The target is an HTH marR-type domain-containing protein from Eubacteriales.

Target sequence: MEQGRETLNRFLTDLFDRFQRAEAAFFHGADLSPQEARLLETVCQAVDGGLDNRSTAIAAARRVTAGTLTSAAKLLEKKGYLTRRRDERDRRVVRLQPTELGRKASEGYAAFRRTLMENALSCLTEDEAAALTRAADKLAQVMGRGPVREKSQMEGYV

Starting minibinder sequence: MAFLNMFDPLQLRLAGLIHAVWLGIGRLEDEGAPEAKEFERKKDELIRRIAEKAKEGELSREEVREFQREAKEIAREIREVLERRRRRR

Structure prediction before any mutation:
Amino acid sequence: MEQGRETLNRFLTDLFDRFQRAEAAFFHGADLSPQEARLLETVCQAVDGGLDNRSTAIAAARRVTAGTLTSAAKLLEKKGYLTRRRDERDRRVVRLQPTELGRKASEGYAAFRRTLMENALSCLTEDEAAALTRAADKLAQVMGRGPVREKSQMEGYV
Amino acid sequence: MAFLNMFDPLQLRLAGLIHAVWLGIGRLEDEGAPEAKEFERKKDELIRRIAEKAKEGELSREEVREFQREAKEIAREIREVLERRRRRR
């Protein structure tokens, strides 16, 4: 059992490192970093899901300070990927909205992850993929107490 | 690009370059630049050629590097158009 835990730990650590490297390589030719793409995706998910798109809420979701989020959001706004607007009912509140270009960037990031996963799963039988999916679902519940799916990616930006 | 192997560093880089082209075209479209249509055609032709070669078998290192050079040139041309438009404003 101890040997199995060490093997699994090395596998998960290596997988995490490989995904981070793949993200860096994928964005090499763009004016957008993996961290910025994850921020845009968080904003898109909030807006599309009818969830809280306040800058402070996005910062909390990204597990960064409000100041760090503000700096990143201002750069993304300057690049044309999102807008920052004061709330009409409470001008102390800033809300984030993706632009059309921001949605395109978020879609590109999602497509990259989908292709990477399809490549990874291509070496598995259907039974193996199903078993891996069940195991991953159980692990995600233990690690996050119900996070949607992106705990390891959230840690990648730290 | 579903036909690329994202575990191959060269093919992964190619996918990223194509993505950069795609976003650059989006910037041209946002500005109403007429050049966007021509770049879209160039991008679509490049993607088609990559897909055709990938169906023939695994892409060689040299094939991938050549496609990378083509994607980089398209990206460079897009940036030049965007810069010219900014100077005229």

Every structure and every effect on binding described here is a computer prediction, not a measurement.

The first mutant combines Leu4Phe, Leu12Met and Leu17Ile. In the starting binder, our initial parent, Leu4 makes a backbone hydrogen bond to target Asn119, Leu12 rests against target Ala22, Ala25, Phe26 and Phe112, and Leu17 has no lasting contact. The mutations are predicted to leave binding essentially unchanged, so the parent stays. Phe4 loses the hydrogen bond, while Met12 covers the same patch as leucine, probably because both are flexible and hydrophobic.

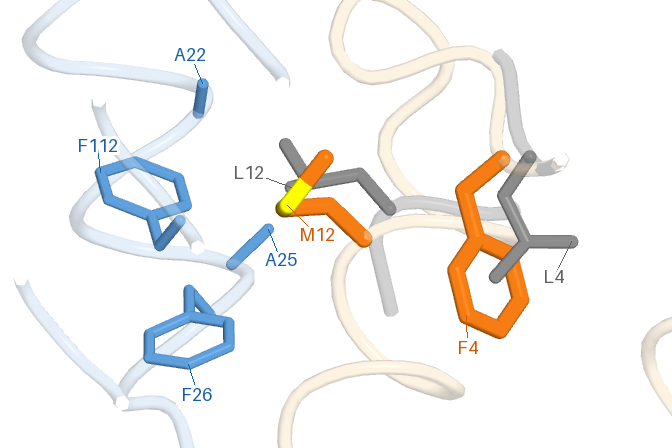
Leu12Met and Leu4Phe with target Ala22, Ala25, Phe26 and Phe112, showing old side chains in gray, new ones in orange and target residues in blue. In every panel, a dashed line is a polar contact in that particular model; the text counts only contacts that most of the models share.

Leu4Asp and Phe7His alter the binder's N-terminal loop, where Leu4 bonds to target Asn119 and Phe7 lies against target Leu116, Asn119 and Ala120. The pair is likely a major setback. Asp4 forms a salt bridge with target Arg18 and His7 hydrogen-bonds to Asn119, but the binder shifts and its Met6 loses its backbone bond to Asn119. The new polar contacts seem poor compensation for disturbing a hydrophobic loop.

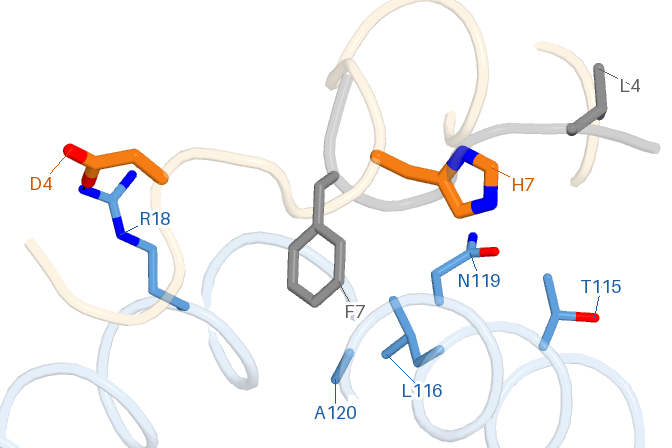
Phe7His and Leu4Asp with target Arg18, Leu116, Asn119 and Ala120.

Gly16Phe and Arg27Asn fall in the binder's first helix. Gly16 grazes target Phe26, while Arg27 forms a salt bridge with target Asp31, hydrogen-bonds to Tyr81 and the Lys79 backbone, and lies against Tyr81 and Leu101. With these mutations, the binder is predicted to bind far less tightly. No reliable placement emerges. Asparagine lacks arginine's charge and reach, though phenylalanine may also crowd position 16.

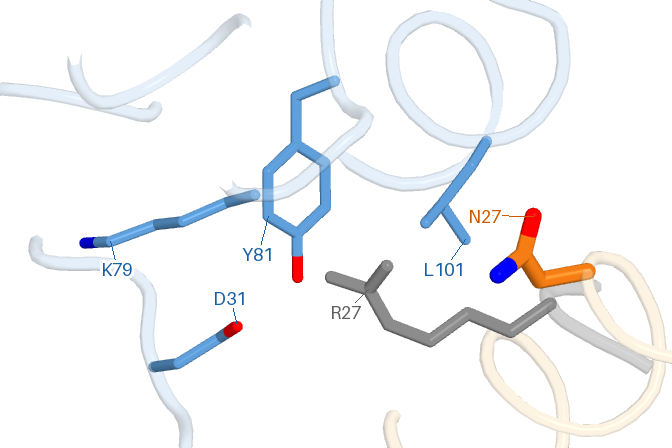
Arg27Asn with target Asp31, Lys79, Tyr81 and Leu101.

Next come Ala15Phe, Leu23Val and Arg27Lys. Ala15 touches target Phe26, Leu23 meets target Lys104 and Ala105, and Arg27 holds its polar network. Calculations indicate that the combination disfavors complex formation. Phe15 gains target Phe112 and Thr115, but binder Leu12 loses Phe26, suggesting crowding. Val23 trades Lys104 for Tyr81 and Leu101, and Lys27 keeps the salt bridge without the hydrogen bonds. Any of these could contribute.

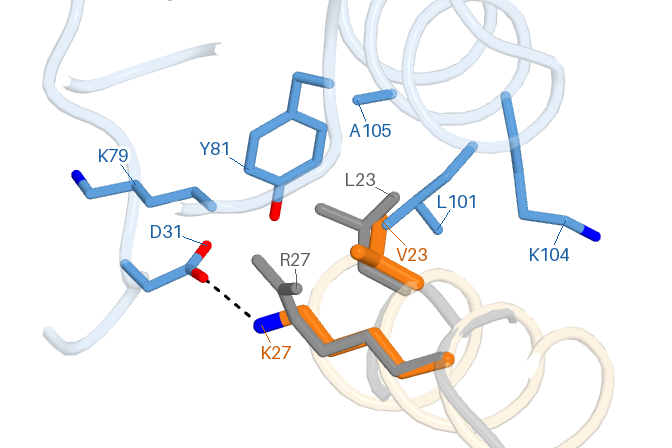
Arg27Lys and Leu23Val with target Asp31, Tyr81, Leu101 and Lys104.

Met1Gln, Gly16Met and Arg27Tyr replace two residues that skim target Thr115 and Phe26, respectively, along with the partner of target Asp31. This mutant should bind far less tightly than the parent. It cannot be positioned with confidence. Tyrosine cannot form the salt bridge, but added bulk at position 16 is again a competing explanation.

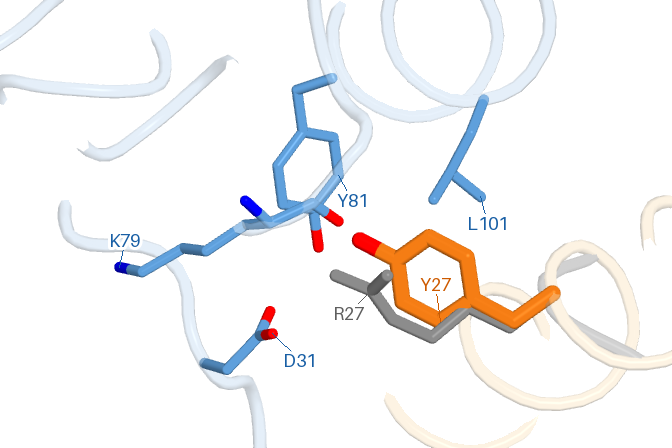
Arg27Tyr, overlaid on the parent's pose, with target Asp31, Lys79, Tyr81 and Leu101.

Phe7Met changes the ring beside target Leu116, Asn119 and Ala120, and Arg13Ala removes a side chain with no steady partner. Together they leave predicted binding about the same, and the parent is kept. Met7 retains Asn119 and Ala120 but lets go of Leu116, suggesting that a nonaromatic hydrophobic residue can serve here.

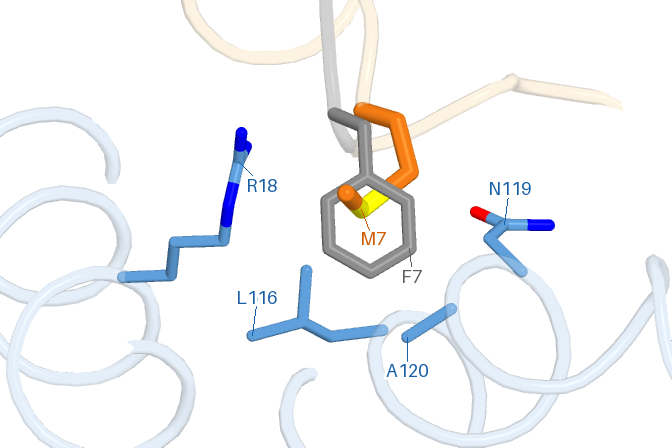
Phe7Met with target Arg18, Leu116, Asn119 and Ala120.

Another mutant carries Ala20Ile, Trp22Tyr and Ile78Ala. Trp22 leans on target Lys104, while Ala20 and Ile78, the latter in the third helix, make no persistent target contact. The set is likely an improvement and becomes the parent. Ile20 reaches target Gly29 and Ala30, and Tyr22 keeps Lys104 while hydrogen-bonding to target Glu107. Binder Arg13 also bonds to the backbone of target His28, and binder Glu29 pairs with Lys104. Broader coverage of the target's loop plausibly helps, although no mutation is tested alone.

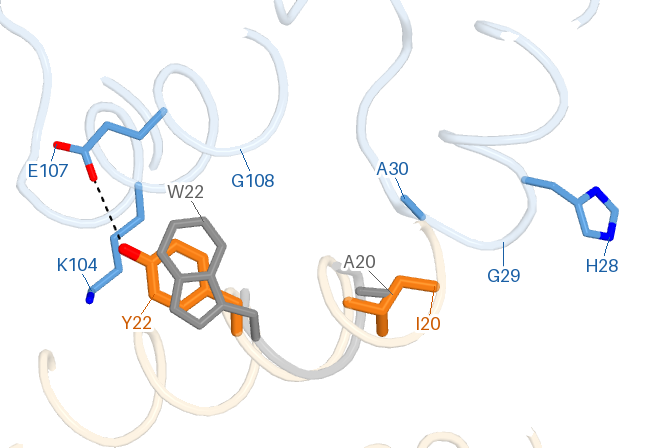
Trp22Tyr and Ala20Ile with target Gly29, Ala30, Lys104 and Glu107.

On this parent, Asn5Leu replaces a residue that brushes target Asn119, and Arg27Phe replaces the link to target Asp31, Lys79 and Tyr81. With both, the binder appears in the calculations to bind far less tightly. Its position becomes uncertain. Gly16 is intact this time, which points more firmly to Arg27: phenylalanine offers neither charge nor side-chain hydrogen bonds.

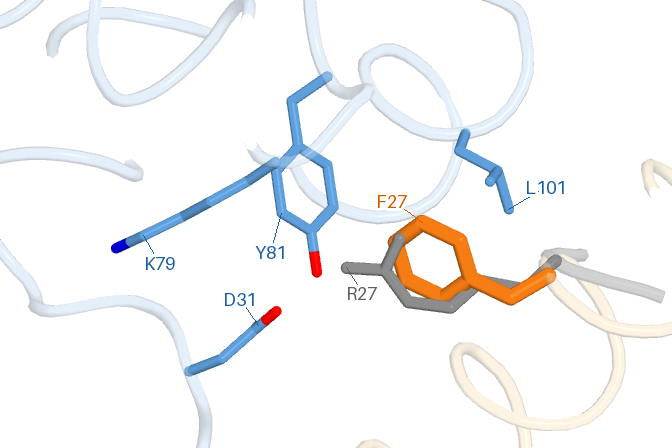
Arg27Phe with target Asp31, Lys79, Tyr81 and Leu101.

Met6Tyr and Leu23Trp enlarge two contact residues. Met6 covers target Phe112, Thr115 and Leu116 and bonds to Asn119 through its backbone, while Leu23 sits against target Leu101, Lys104 and Ala105. The pair is computed to disfavor complex formation. Tyr6 preserves the old contacts, and Trp23 adds target Phe27, Ala30 and Leu32. However, binder Ile20 loses Ala30 and binder Arg27 loses its bond to Lys79, so the large ring may gain contacts at its neighbors' expense.

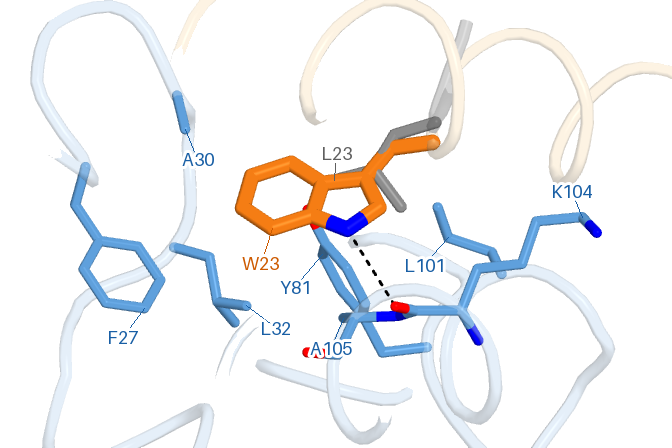
Leu23Trp with target Phe27, Ala30, Leu32, Leu101 and Lys104.

Leu4Met, His19Leu and Leu23Asn follow. Leu4 bonds to target Asn119, His19 nestles against target Phe26, Ala105 and Gly108, and Leu23 adjoins Leu101, Lys104 and Ala105. This mutant should bind much less tightly than the parent. The prediction settles on no dependable arrangement. Polar asparagine may suit the largely nonpolar site at 23 poorly, and leucine may not fit where histidine's flat ring does.

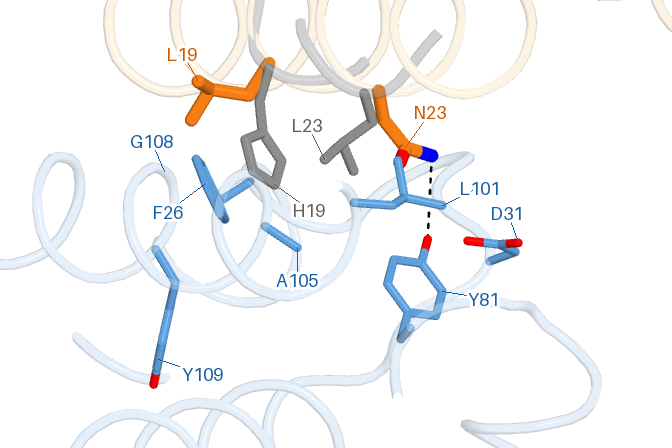
His19Leu and Leu23Asn with target Phe26, Leu101, Ala105 and Gly108.

Leu4Gln and Asn5His change the loop residues that bond to and graze target Asn119, respectively. They weaken predicted binding. Neither new residue holds a target contact, and binder Met6 loses both Phe112 and its backbone bond to Asn119. As with aspartate, a polar residue at position 4 may unsettle the loop.

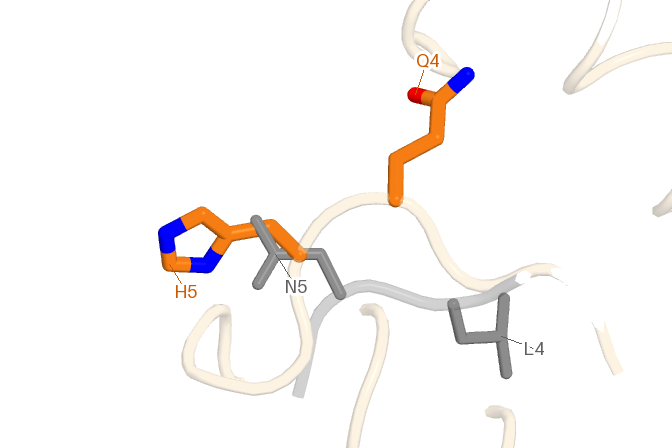
Leu4Gln and Asn5His, with the parent overlaid on the new pose and no target residue near enough to draw.

Phe7Leu alters the contact with target Leu116, Asn119 and Ala120, and Ile20Met the one with target Gly29 and Ala30. This is likely a wash, and the parent stands. Leu7 touches only Asn119, while Met20 keeps both partners. The hydrogen bonds from binder Leu4 and Tyr22 disappear, so neither seems essential.

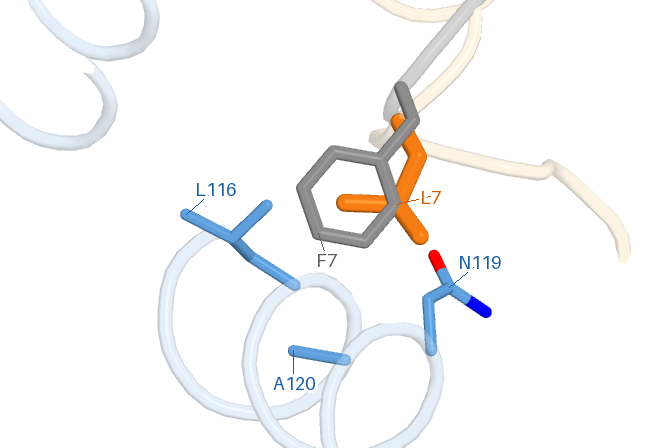
Phe7Leu with target Leu116, Asn119 and Ala120.

Arg27Lys returns, now with Asp30Asn. Arg27 engages target Asp31, Lys79, Tyr81 and Leu101, and Asp30 just reaches Leu101. With these mutations, the binder is modelled to bind about as tightly, and neither is adopted. Lys27 keeps Asp31 and Leu101, and Asn30 hydrogen-bonds to the backbone of target Gly80. Positive charge may be the main requirement at 27, although Asn30 could be offsetting the lost hydrogen bonds.

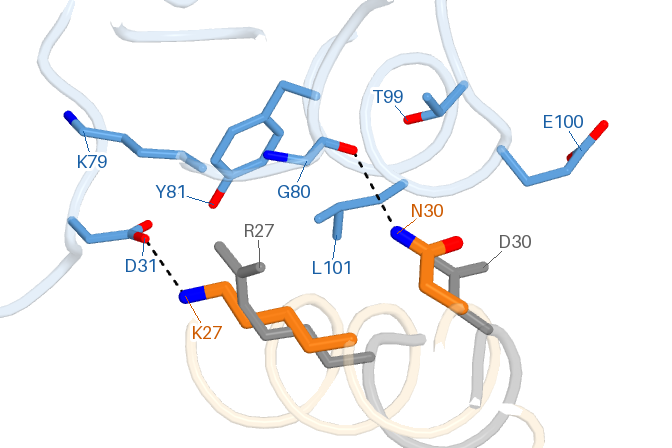
Arg27Lys and Asp30Asn with target Asp31, Gly80, Tyr81 and Leu101.

Ala2Ile replaces a residue skirting target Thr115 and Glu118, and Leu12Ile reshapes the side chain on target Ala22, Ala25, Phe26 and Phe112. Calculations indicate that the pair is neutral toward complex formation, so the parent remains. Ile2 stays peripheral and Ile12 gives up Phe112, hinting that position 12 need not fill the whole patch.

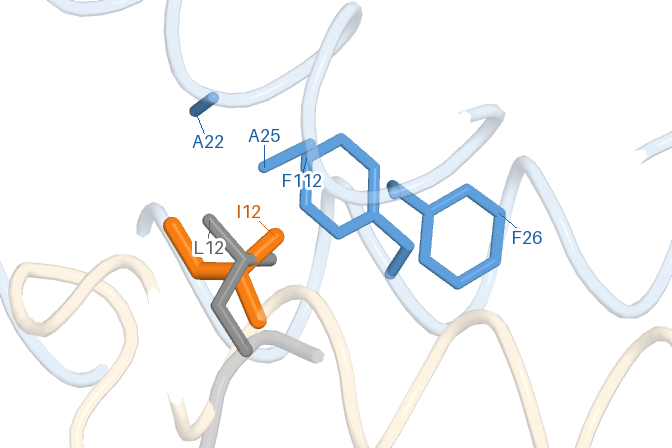
Leu12Ile with target Ala22, Ala25, Phe26 and Phe112.

Met6Leu and Leu12Ala change two residues that share target Phe112. Met6 also contacts target Thr115, Leu116 and Asn119, and Leu12 meets Ala22, Ala25 and Phe26. This mutant should bind more tightly than the parent, and replaces it. Leu6 keeps all its partners except Leu116, and Ala12 touches only Ala22, while binder Phe7 gains target Leu15 and Arg18. Less bulk may let the loop settle differently, but the contacts do not clearly explain the gain.

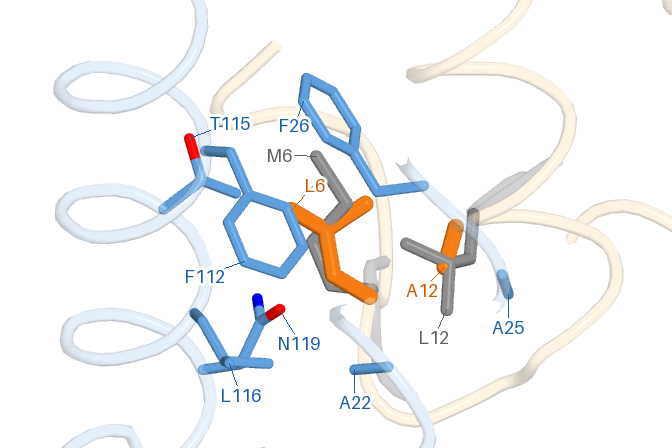
Met6Leu and Leu12Ala with target Ala22, Phe112, Thr115 and Asn119.

The new parent receives Gly16Met, Gly26Ile and Arg27Phe. Gly16 lies at the edge of target Phe26, Gly26 skims target Leu101 and Lys104, and Arg27 pairs with target Asp31. These mutations sharply weaken predicted binding. No trustworthy complex emerges, as with every uncharged replacement of Arg27, though filling the space beside the glycines may contribute.

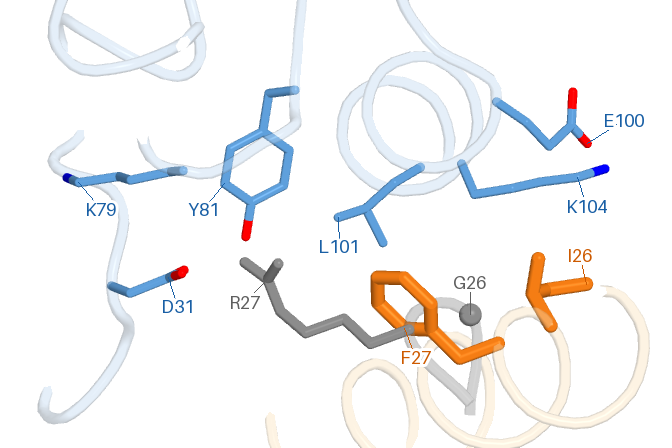
Arg27Phe and Gly26Ile with target Asp31, Tyr81, Leu101 and Lys104.

Asn5Gln and Glu29Lys affect residues that now only brush target Asn119 and Lys104, respectively. They are likely a wash and are not carried forward. Gln5 stays marginal and Lys29 has no stable partner. Tolerance of this charge reversal suggests that the earlier pairing with Lys104 is dispensable.

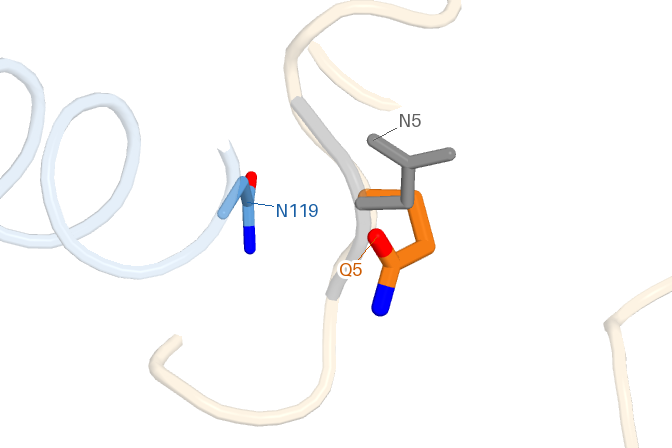
Asn5Gln with target Asn119.

Met1Leu, Tyr22Asp and Gly26Val come next. Met1 grazes target Thr115, Tyr22 contacts target Lys104 and Glu107, and Gly26 lightly meets Leu101 and Lys104. With all three, the binder is expected to bind about as tightly, leaving the parent in place. Asp22 keeps Lys104 but loses the Glu107 hydrogen bond, while Val26 rests on target Glu100, Leu101 and Lys104. The changes may offset each other, or each may matter little.

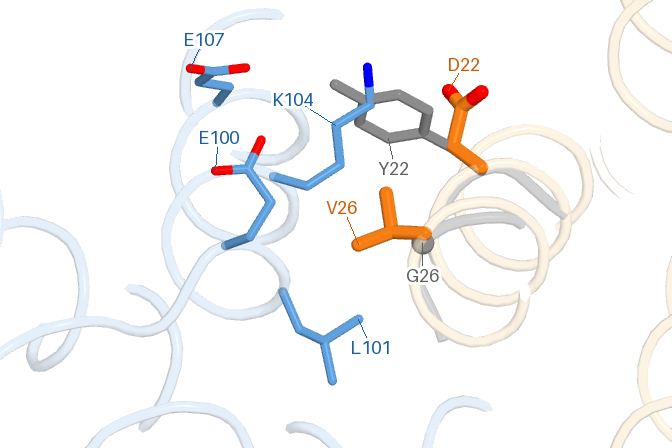
Gly26Val and Tyr22Asp with target Glu100, Leu101, Lys104 and Glu107.

The best design carries Met6Leu, Leu12Ala, Ala20Ile, Trp22Tyr and Ile78Ala. It has a confidently modelled interface and is predicted to bind far better than the starting binder.

Final sequence: MAFLNLFDPLQARLAGLIHIVYLGIGRLEDEGAPEAKEFERKKDELIRRIAEKAKEGELSREEVREFQREAKEIAREAREVLERRRRRR

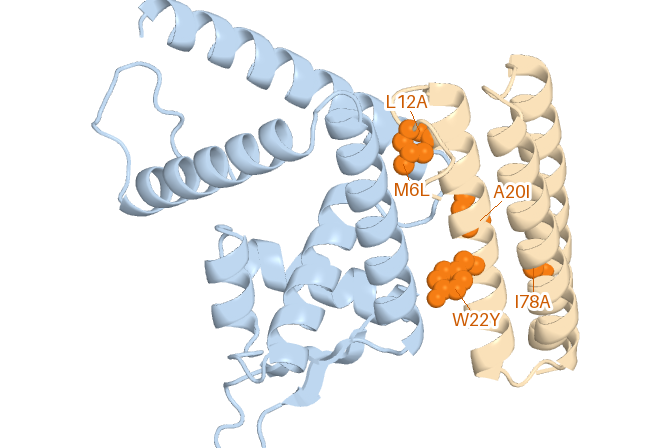
The final complex, with the target in pale blue, the binder in pale orange and side chains that differ from the start as orange spheres.

For this target, the predictions favor a long, positively charged side chain at binder position 27, facing target Asp31. Arginine also bonds to target Lys79 and Tyr81, and lysine can be tolerated. Along the same binder helix, they favor leucine at 23 against target Leu101, Lys104 and Ala105, retaining histidine at 19 and small residues at 15 and 16 beside target Phe26, and isoleucine or methionine at 20 near target Ala30. Alanine suffices at 12, while 22 and 29 appear permissive.

In the binder's N-terminal loop, the predictions favor hydrophobic residues at 4, 6 and 7, with Leu6 on target Phe112 and Thr115, Phe7 by target Leu116 and Ala120, and backbone hydrogen bonds to target Asn119. They argue against uncharged residues at 27, polar ones at 4 and 23, and large aromatics at 15, 16 or 23. Because every mutant combines several mutations, these preferences remain inferences.